Engineer: How does a binder cover a helical surface where greasy methionines and isoleucines lie among charged arginines and glutamates? That is the problem this CBS domain-containing protein poses for a 93-residue minibinder.

The target sequence is: MAVAHILRQKGAAVITVRPADSVQSIVDTLARHRIGAVVVVDEAGAIAGIVSERDVVRAMAGDLAGVASRTAGDIMTTKVVTCTPADSEADLMQMMTESRIRHLPVVANGRLAGMVSIGDVVKLRIETMEAEADQMKSYIASAG

The starting binder is: SPEEDYEFYKDYLQEALEILLEILEVNPENASEVLTRAEERVEELEEKVKSRGLRVFRPQVRDLQRLMKSVLQIRRQNLEEEEEEEEEEEEEE

A model of the two together, with the target as the first chain:
Amino acid sequence: MAVAHILRQKGAAVITVRPADSVQSIVDTLARHRIGAVVVVDEAGAIAGIVSERDVVRAMAGDLAGVASRTAGDIMTTKVVTCTPADSEADLMQMMTESRIRHLPVVANGRLAGMVSIGDVVKLRIETMEAEADQMKSYIASAG
Amino acid sequence: SPEEDYEFYKDYLQEALEILLEILEVNPENASEVLTRAEERVEELEEKVKSRGLRVFRPQVRDLQRLMKSVLQIRRQNLEEEEEEEEEEEEEE
């Protein structure tokens, strides 16, 4: 299962912020963890939204002076498309292409379990294709 | 030969990965130039495959070409949406 495989490679920690967290705190979090988006969770642990680098840039472009008083809740995207651990690589690419999104929070058992980026999917696809090619090389060498 | 096709395909995979990472990591400041260069590299790879004439790995190469084009399309659309939203906000003021 592609999603489950990606989550195992990335580890169990899920990086989140709260709706009241400042834009500065979000920028620091994105930079520190070298990620392009972060999930916003409320007090109940439910997904409230997602904040991407794009959301931050839009907020700055719209009102650079006012951005200091803004929070995750003010700038987040509330229409969040999610995936499950059972989703395949093809499912992920289709969801990302159709919805024009680069990040999918993973929900398992009603809880946020992680996040998958288009970069994660691409890397997995390349690794899979390389492994298949290596196996075919083995058969070619054995047959000859 | 299948061995020569394998070596070609491994090089192709490596270059495809480099192109994909460049597209995904582009900064908004120089995105147009970076995406244009990436598109040219994808086209060059397509020509390289056509002139080479693979017997093995053809479906894999086709799938990877589609992947590169899909990722490029997503990235361009995201940047165009940002430009459109900025223009709408300015007009409302």
């Amino acid at each position: 299962m592609a999603v489950a495989h990606i989550l195992r490679q990335k580890g169990a920690a899920v990086i989140t912020v709260r709706p009241a967290d400042s834009v500065q705190s979000i920028v620091d979090t994105l930079a520190r963890h070298r990620i392009g988006a972060v999930v916003v969770v409320d007090e109940a642990g439910a997904i409230a939204g997602i904040v991407s680098e794009r959301d931050v840039v839009r907020a700055m472009a719209g009102d650079l002076a006012g951005v200091a008083s803004r929070t995750a809740g003010d700038i987040m995207t509330t229409k969040v498309v999610t995936c499950t651990p059972a989703d395949s690589e093809a499912d992920l690419m289709q969801m990302m292409t159709e919805s024009r999104i680069r990040h999918l929070p993973v929900v398992a058992n009603g809880r946020l379990a992680g996040m998958v980026s288009i970069g994660d999917v691409v890397k997995l696809r390349i690794e899979t294709m390389e492994a298949e090619a290596d196996q075919m090389k083995s058969y070619i060498a054995s047959a000859g | 030969s299948p061995e020569e096709d394998y070596e070609f395909y491994k090089d192709y995979l490596q270059e495809a990965l480099e192109i994909l990472l460049e597209i995904l990591e582009v900064n908004p400041e120089n995105a147009s130039e970076v995406l244009t260069r990436a598109e040219e590299r994808v086209e060059e790879l397509e020509e390289k495959v056509k002139s080479r004439g693979l017997r093995v790995f053809r479906p894999q190469v086709r799938d990877l070409q589609r992947l590169m084009k899909s990722v490029l399309q997503i990235r361009r659309q995201n940047l165009e949406e940002e430009e459109e939203e900025e223009e709408e906000e300015e007009e409302e003021e």

Analyst: It has to bury nonpolar surface without stranding charges away from water, and it approaches with helix 1, helix 3 and a loop. All the structures and binding effects here come from computation, not experiment.

Engineer: With the starting binder as the baseline, what does Leu13Phe + Phe57Trp + Leu64Phe do?

Analyst: The calculation disfavors it. In the baseline, Leu13 on helix 1 lies against target Ile126, Met129 and Glu130, the loop's Phe57 against target Ala133 and Met136, and Leu64 on helix 3 against target Met129. Larger rings may crowd these sites, but the mutant has no reliable modelled position.

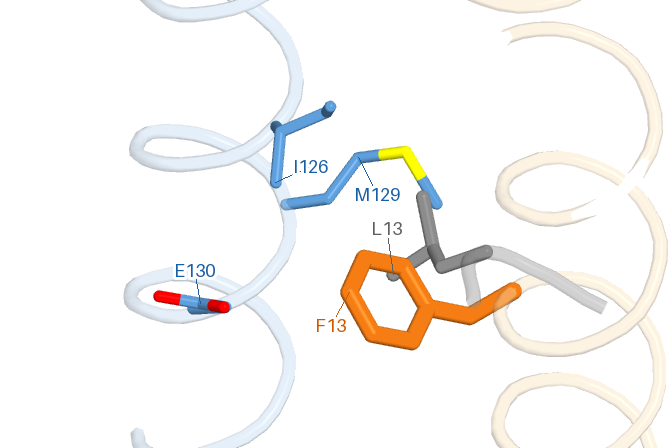
Leu13Phe beside target Ile126, Met129 and Glu130, with the old side chain gray, the new one orange and target residues blue. Dashes in these pictures mark polar contacts in a single prediction; the discussion ignores those that don't recur across predictions.

Engineer: What about Leu13Val + Asp63Trp + Asn78Arg?

Analyst: This mutant is disfavored. On helix 3, Asp63 and Asn78 originally only graze target Arg125 and Arg100, respectively. Valine shortens the reach of position 13, and the new arginine might repel target Arg100, though the complex is too uncertain to tell.

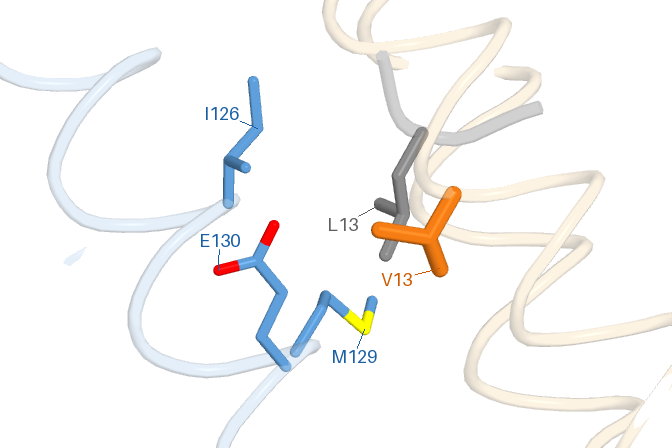
Leu13Val beside target Ile126, Met129 and Glu130.

Engineer: And Tyr9Val + Phe57Met + Leu67Glu?

Analyst: It is disfavored by the calculation, with no dependable docking. The binder gives up the rings that cover target Ala133 and puts a charge where Leu67 meets target Met93. Burying a carboxylate is generally costly, but any of these changes could be responsible.

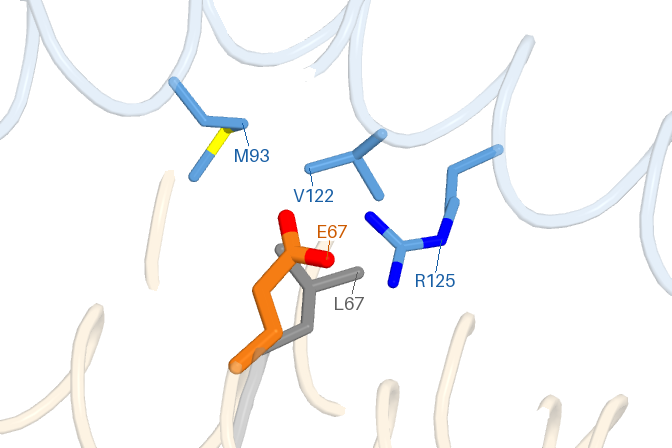
Leu67Glu, laid onto the earlier design's pose, near target Met93, Val122 and Arg125.

Engineer: How does Asp63Glu + Ile74Val + Gln77Ser fare?

Analyst: The calculation favors it, so it becomes the baseline. Along helix 3, the longer Glu63 reaches a salt bridge with target Arg125, Val74 keeps target Thr97 and adds Ile118, and Ser77 settles against target Arg100 where glutamine has no steady partner. Binder Arg75 also comes to rest on target Arg102. The smaller side chains may let the helix sit closer.

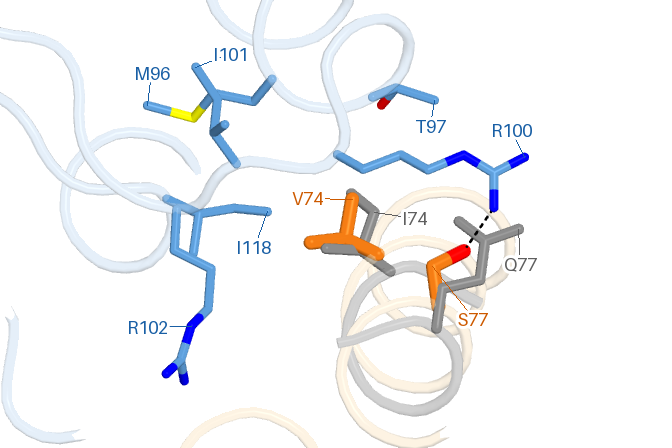
Ile74Val + Gln77Ser among target Met96, Thr97, Arg100, Ile101, Arg102 and Ile118.

Engineer: From there, what happens with Leu20Lys + Gln60Phe?

Analyst: That pair is strongly disfavored. Binder Leu20 covers target Val122, a nonpolar spot that probably suits lysine poorly, while a ring replacing binder Gln60 may crowd target Met129. Without a trustworthy model of the complex, both ideas remain inferences.

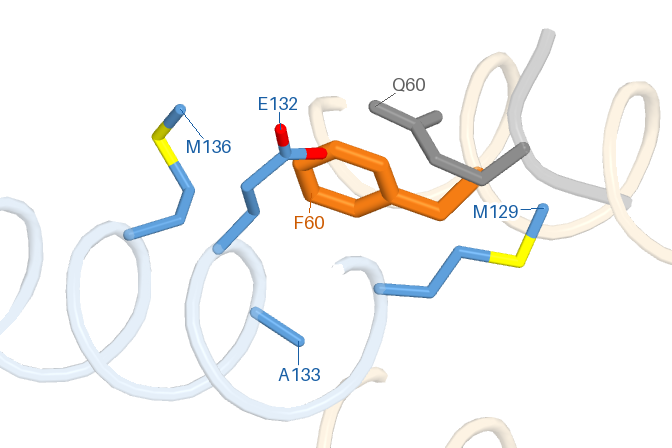
Gln60Phe near target Met129, Glu132, Ala133 and Met136.

Engineer: What of Tyr6Phe + Leu13Gln + Glu82Phe?

Analyst: The calculation disfavors this mutant. Binder Phe6 preserves the contacts with target Ala133 and Lys137, but Gln13 keeps only target Glu130, losing Met129. On helix 3, position 82 moves from target Arg54 to Val57. Losing leucine's nonpolar cover is one plausible cost.

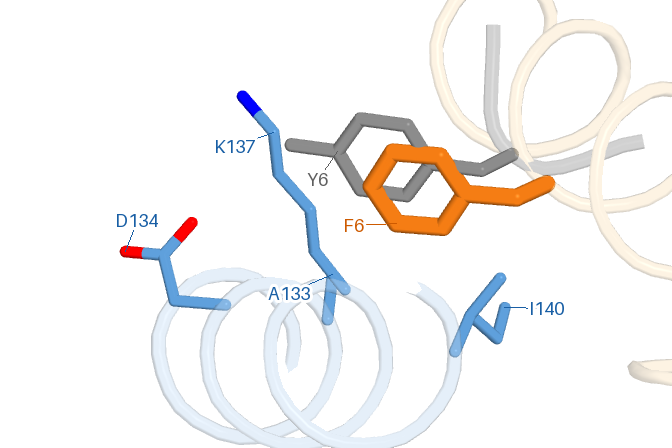
Tyr6Phe beside target Ala133, Asp134, Lys137 and Ile140.

Engineer: And Glu3Ile + Tyr6Met?

Analyst: It is disfavored. Early in helix 1, Glu3 touches target Ile140 and Tyr6 spans target Ala133 and Lys137. Flexible methionine may replace a flat ring poorly, but the mutant cannot be placed with confidence.

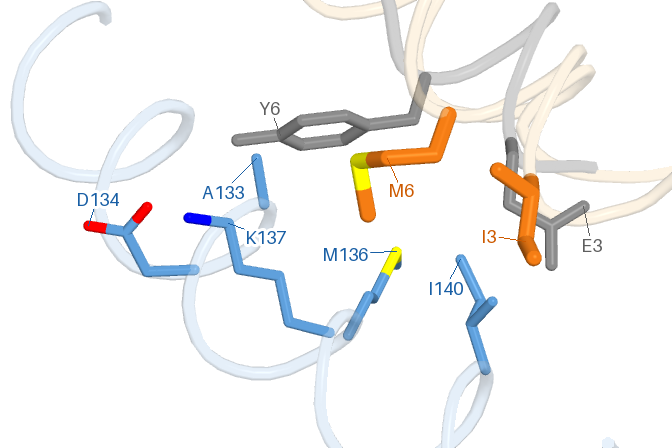
Glu3Ile + Tyr6Met near target Ala133, Asp134, Met136, Lys137 and Ile140.

Engineer: How about Leu24Asn + Arg75Lys?

Analyst: This one is disfavored by the calculation. Binder Leu24 rests on target Val122, whereas polar Asn24 only brushes target Ile118 and Gly119. Binder Lys75 loses the packing against target Arg102 while keeping a like charge beside it, and binder Glu82 slips off target Arg54.

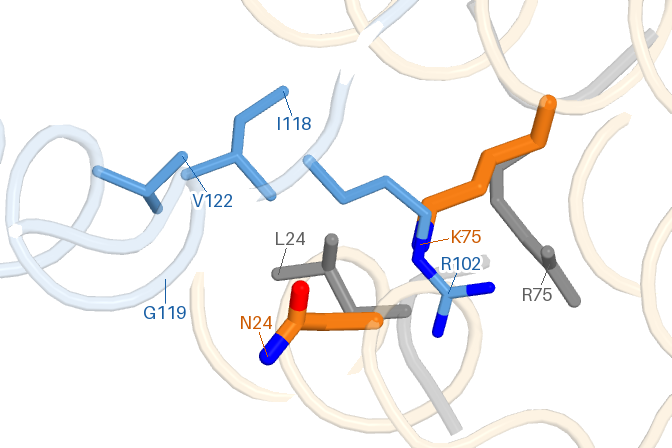
Leu24Asn + Arg75Lys with target Arg102, Ile118, Gly119 and Val122.

Engineer: What does Leu13Tyr + Glu85Gly give?

Analyst: A mutant the calculation disfavors. Binder Tyr13 hydrogen-bonds to target Glu130 but leaves Met129, as does binder Gln60. Glycine removes the salt bridge from position 85 to target Arg58 and may loosen helix 3. Contacts gained elsewhere apparently do not compensate.

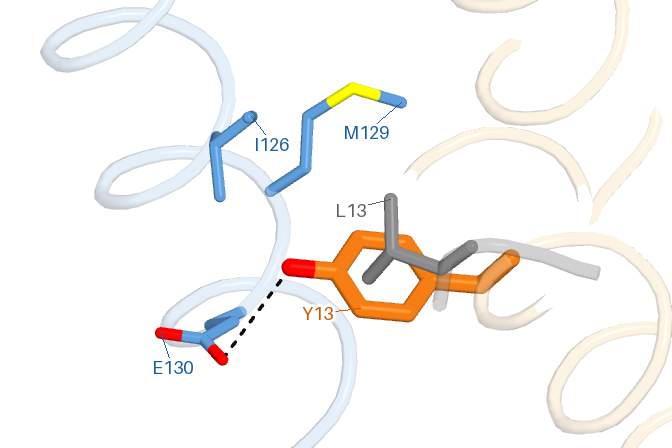
Leu13Tyr beside target Ile126, Met129 and Glu130.

Engineer: And Leu13Tyr + Leu67Ile + Glu82Ser?

Analyst: That is disfavored too. Here binder Tyr13 hydrogen-bonds to the backbone of target Ile126, again leaving Met129. Binder Ile67 trades target Met93 for Val122, and Ser82 scarcely reaches target Arg54. Both tyrosine mutants suggest that a hydrogen bond does not replace leucine's fit, though neither isolates it.

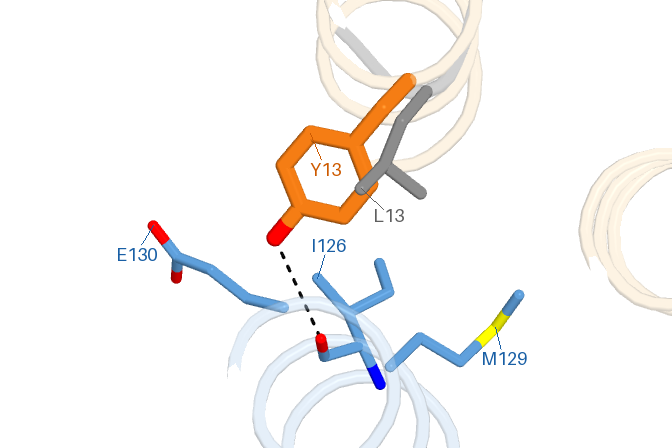
Leu13Tyr with target Ile126, Met129 and Glu130 around it.

Engineer: What about Leu17Lys + Glu85Tyr?

Analyst: It is strongly favored by the calculation, and both changes enter the baseline. On helix 1, Lys17 keeps leucine's contact with target Ile126 and adds a salt bridge to Glu130. Lysine seems suited to this boundary, with a hydrocarbon stem and a charged tip. Binder Tyr85 lies against target Arg58 in place of the old salt bridge, so the credit cannot be assigned to either alone.

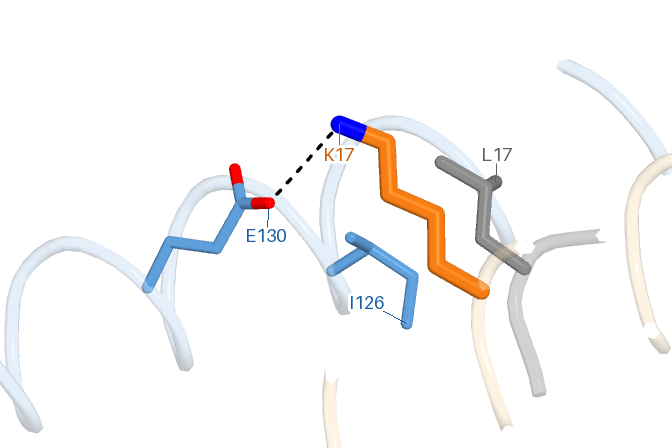
Leu17Lys beside target Ile126 and Glu130.

Engineer: How does Tyr9Phe + Phe57Tyr compare?

Analyst: The calculation disfavors the swap. Binder Phe9 still meets target Ala133, while Tyr57 keeps target Met136 but shifts from Ile140 to Ala133. Elsewhere, binder Leu13 loses target Met129 and binder Asn78 loses its hydrogen bond to target Arg102, so the cost may be indirect.

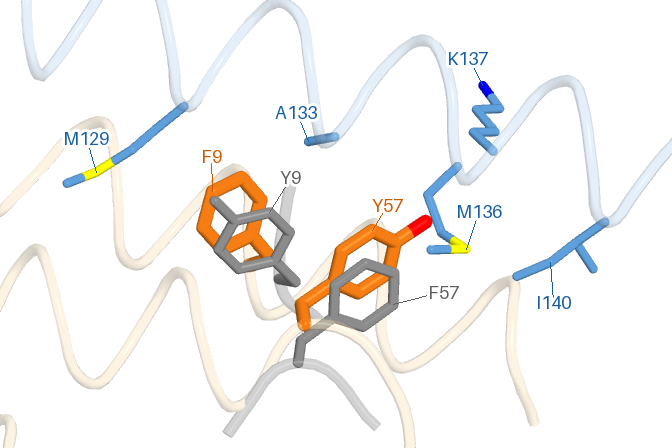
Tyr9Phe + Phe57Tyr near target Met129, Ala133, Met136, Lys137 and Ile140.

Engineer: And Pro59Arg + Arg75Trp?

Analyst: This mutant is favored and becomes the baseline. Binder Arg59 forms a salt bridge with target Glu132, where proline has no lasting contact. Binder Trp75 removes the like charge beside target Arg102 and lays its ring against Arg102 and Ile118. Binder Glu82 also gains a salt bridge to target Arg54. Better charge matching along helix 3 is a reasonable reading.

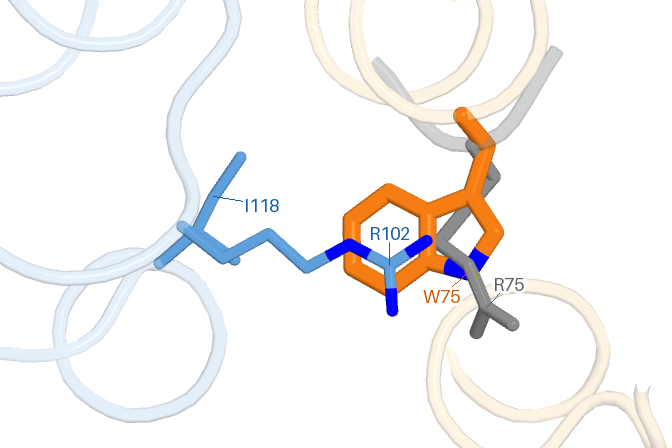
Arg75Trp beside target Arg102 and Ile118.

Engineer: What comes of Glu22Gln + Glu82Met?

Analyst: The calculation is about neutral, so the baseline stays. Binder position 22 has no steady target partner either way. Binder Met82 exchanges the salt bridge with target Arg54 for contact with Arg58, perhaps an even trade.

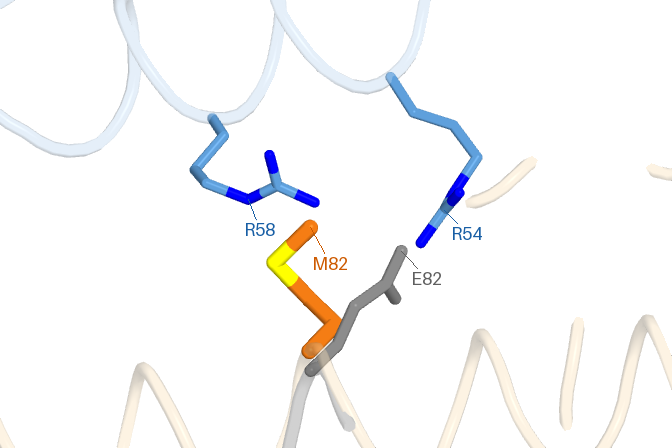
Glu82Met near target Arg54 and Arg58.

Engineer: And Gln60Leu + Ser70Asp + Trp75His?

Analyst: It is neither favored nor disfavored, and is not kept. Binder Leu60 loses the hydrogen bond to target Glu132 but spreads over Met129, Glu132 and Ala133. Binder Asp70 sits more fully against target Met93 and Thr97, and His75 retains tryptophan's partners. Contacts lost by binder Leu13, Leu20 and Leu67 may offset the gains.

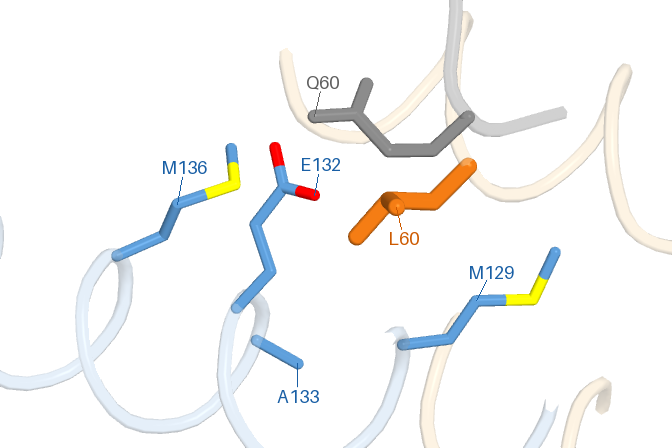
Gln60Leu among target Met129, Glu132, Ala133 and Met136.

Engineer: How does Lys17Arg + Glu81Phe do?

Analyst: It is disfavored by the calculation. Binder Arg17 touches target Ile126 and pairs with Glu130 just as lysine does, and Phe81 leans on target Arg100, which glutamate only skims. The contacts do not explain this result.

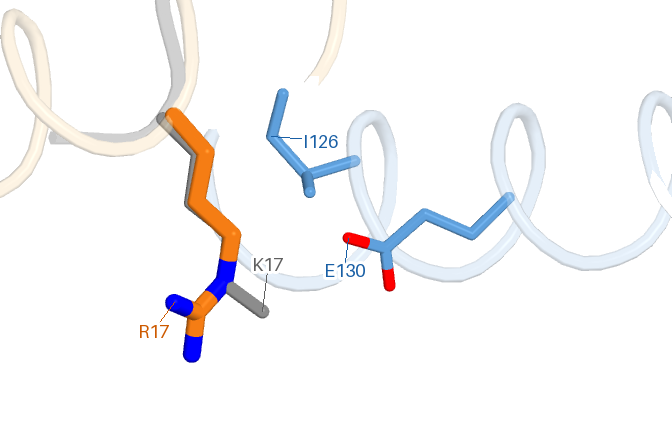
Lys17Arg beside target Ile126 and Glu130.

Engineer: What about Glu3Tyr + Glu63Lys?

Analyst: It comes out about level, leaving the baseline unchanged. Binder Tyr3 keeps target Ile140 and adds Ala141. Binder Lys63 largely withdraws from target Met129, and binder Arg59 loses its salt bridge to target Glu132. Gain and loss may cancel.

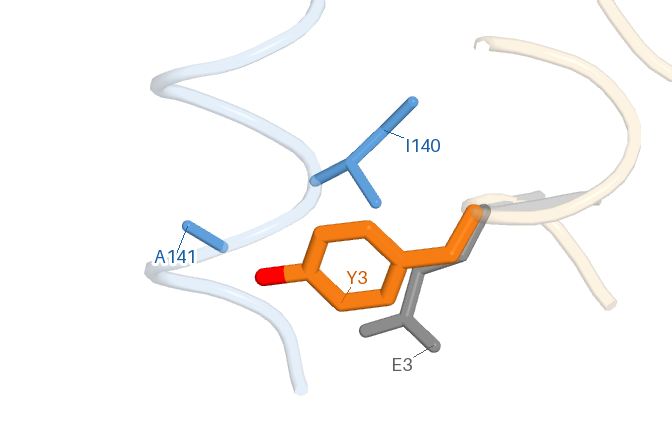
Glu3Tyr beside target Ile140 and Ala141.

Engineer: And Pro2Leu + Ser77Thr + Asn78Phe?

Analyst: The calculation disfavors it. Binder Leu2 and Thr77 keep their respective target partners, Ile140 and Arg100. Binder Phe78 touches target Arg54, Arg100, Ile101 and Arg102, but cannot make asparagine's hydrogen bonds to the Arg100 backbone and to Arg102. Those bonds may matter more than broad contact.

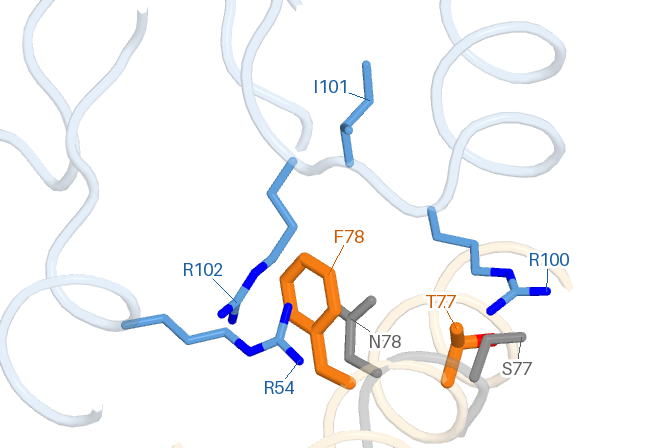
Ser77Thr + Asn78Phe among target Arg54, Arg100, Ile101 and Arg102.

Engineer: What does Arg59Ala + Leu64Lys do?

Analyst: That mutant is disfavored. Binder Ala59 gives up the salt bridge to target Glu132. Binder Lys64 takes it over and still touches target Met129, but brings its charge near Arg125, while binder Gln60 loses its hold on target Glu132. The relocated charge probably sits in a less suitable place.

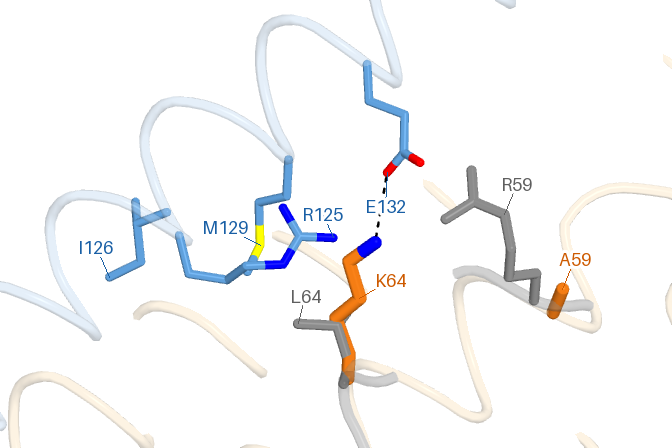
Arg59Ala + Leu64Lys near target Arg125, Ile126, Met129 and Glu132.

Engineer: Which design is best overall?

Analyst: The one carrying Leu17Lys + Pro59Arg + Asp63Glu + Ile74Val + Arg75Trp + Gln77Ser + Glu85Tyr. The calculation strongly favors it over the start, and its predicted interface is confident.

Its sequence is: SPEEDYEFYKDYLQEAKEILLEILEVNPENASEVLTRAEERVEELEEKVKSRGLRVFRRQVRELQRLMKSVLQVWRSNLEEEEEYEEEEEEEE

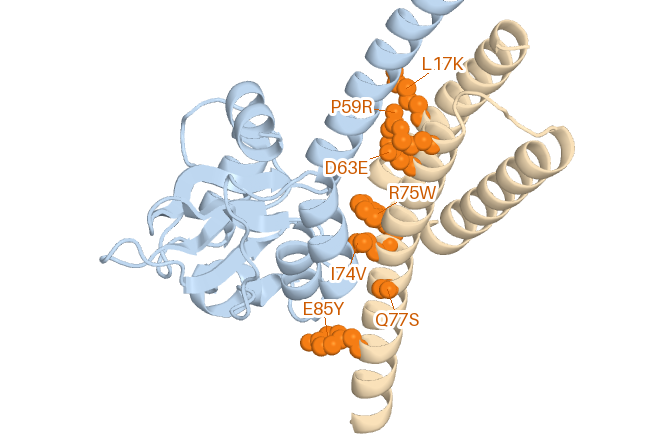
The whole final complex, with the target pale blue, the binder pale orange and side chains that differ from the start as orange spheres.

Engineer: So what does this target want from a binder?

Analyst: The predictions favor a nonpolar core: binder leucines at 13, 20, 24, 64 and 67 over target Met93, Val122, Ile126 and Met129, with Tyr6, Tyr9 and Phe57 covering the target from Ala133 to Ile140. At the edges they favor matched charges, with binder Lys17 at target Glu130 and binder Arg59 at target Glu132. Around the target's Arg100 to Arg102 loop, they prefer a binder with compact Val74 and Ser77, an uncharged ring at 75 and hydrogen-bonding Asn78. Binder positions 22 and 82 appear more tolerant.

The predictions lean against replacing Leu13, putting polar or charged groups in place of the core leucines, and setting positive charges beside target arginines. Because every mutant combines changes, these preferences are inferences. Together they point to keeping the nonpolar patch covered and meeting the target's charges from its rim.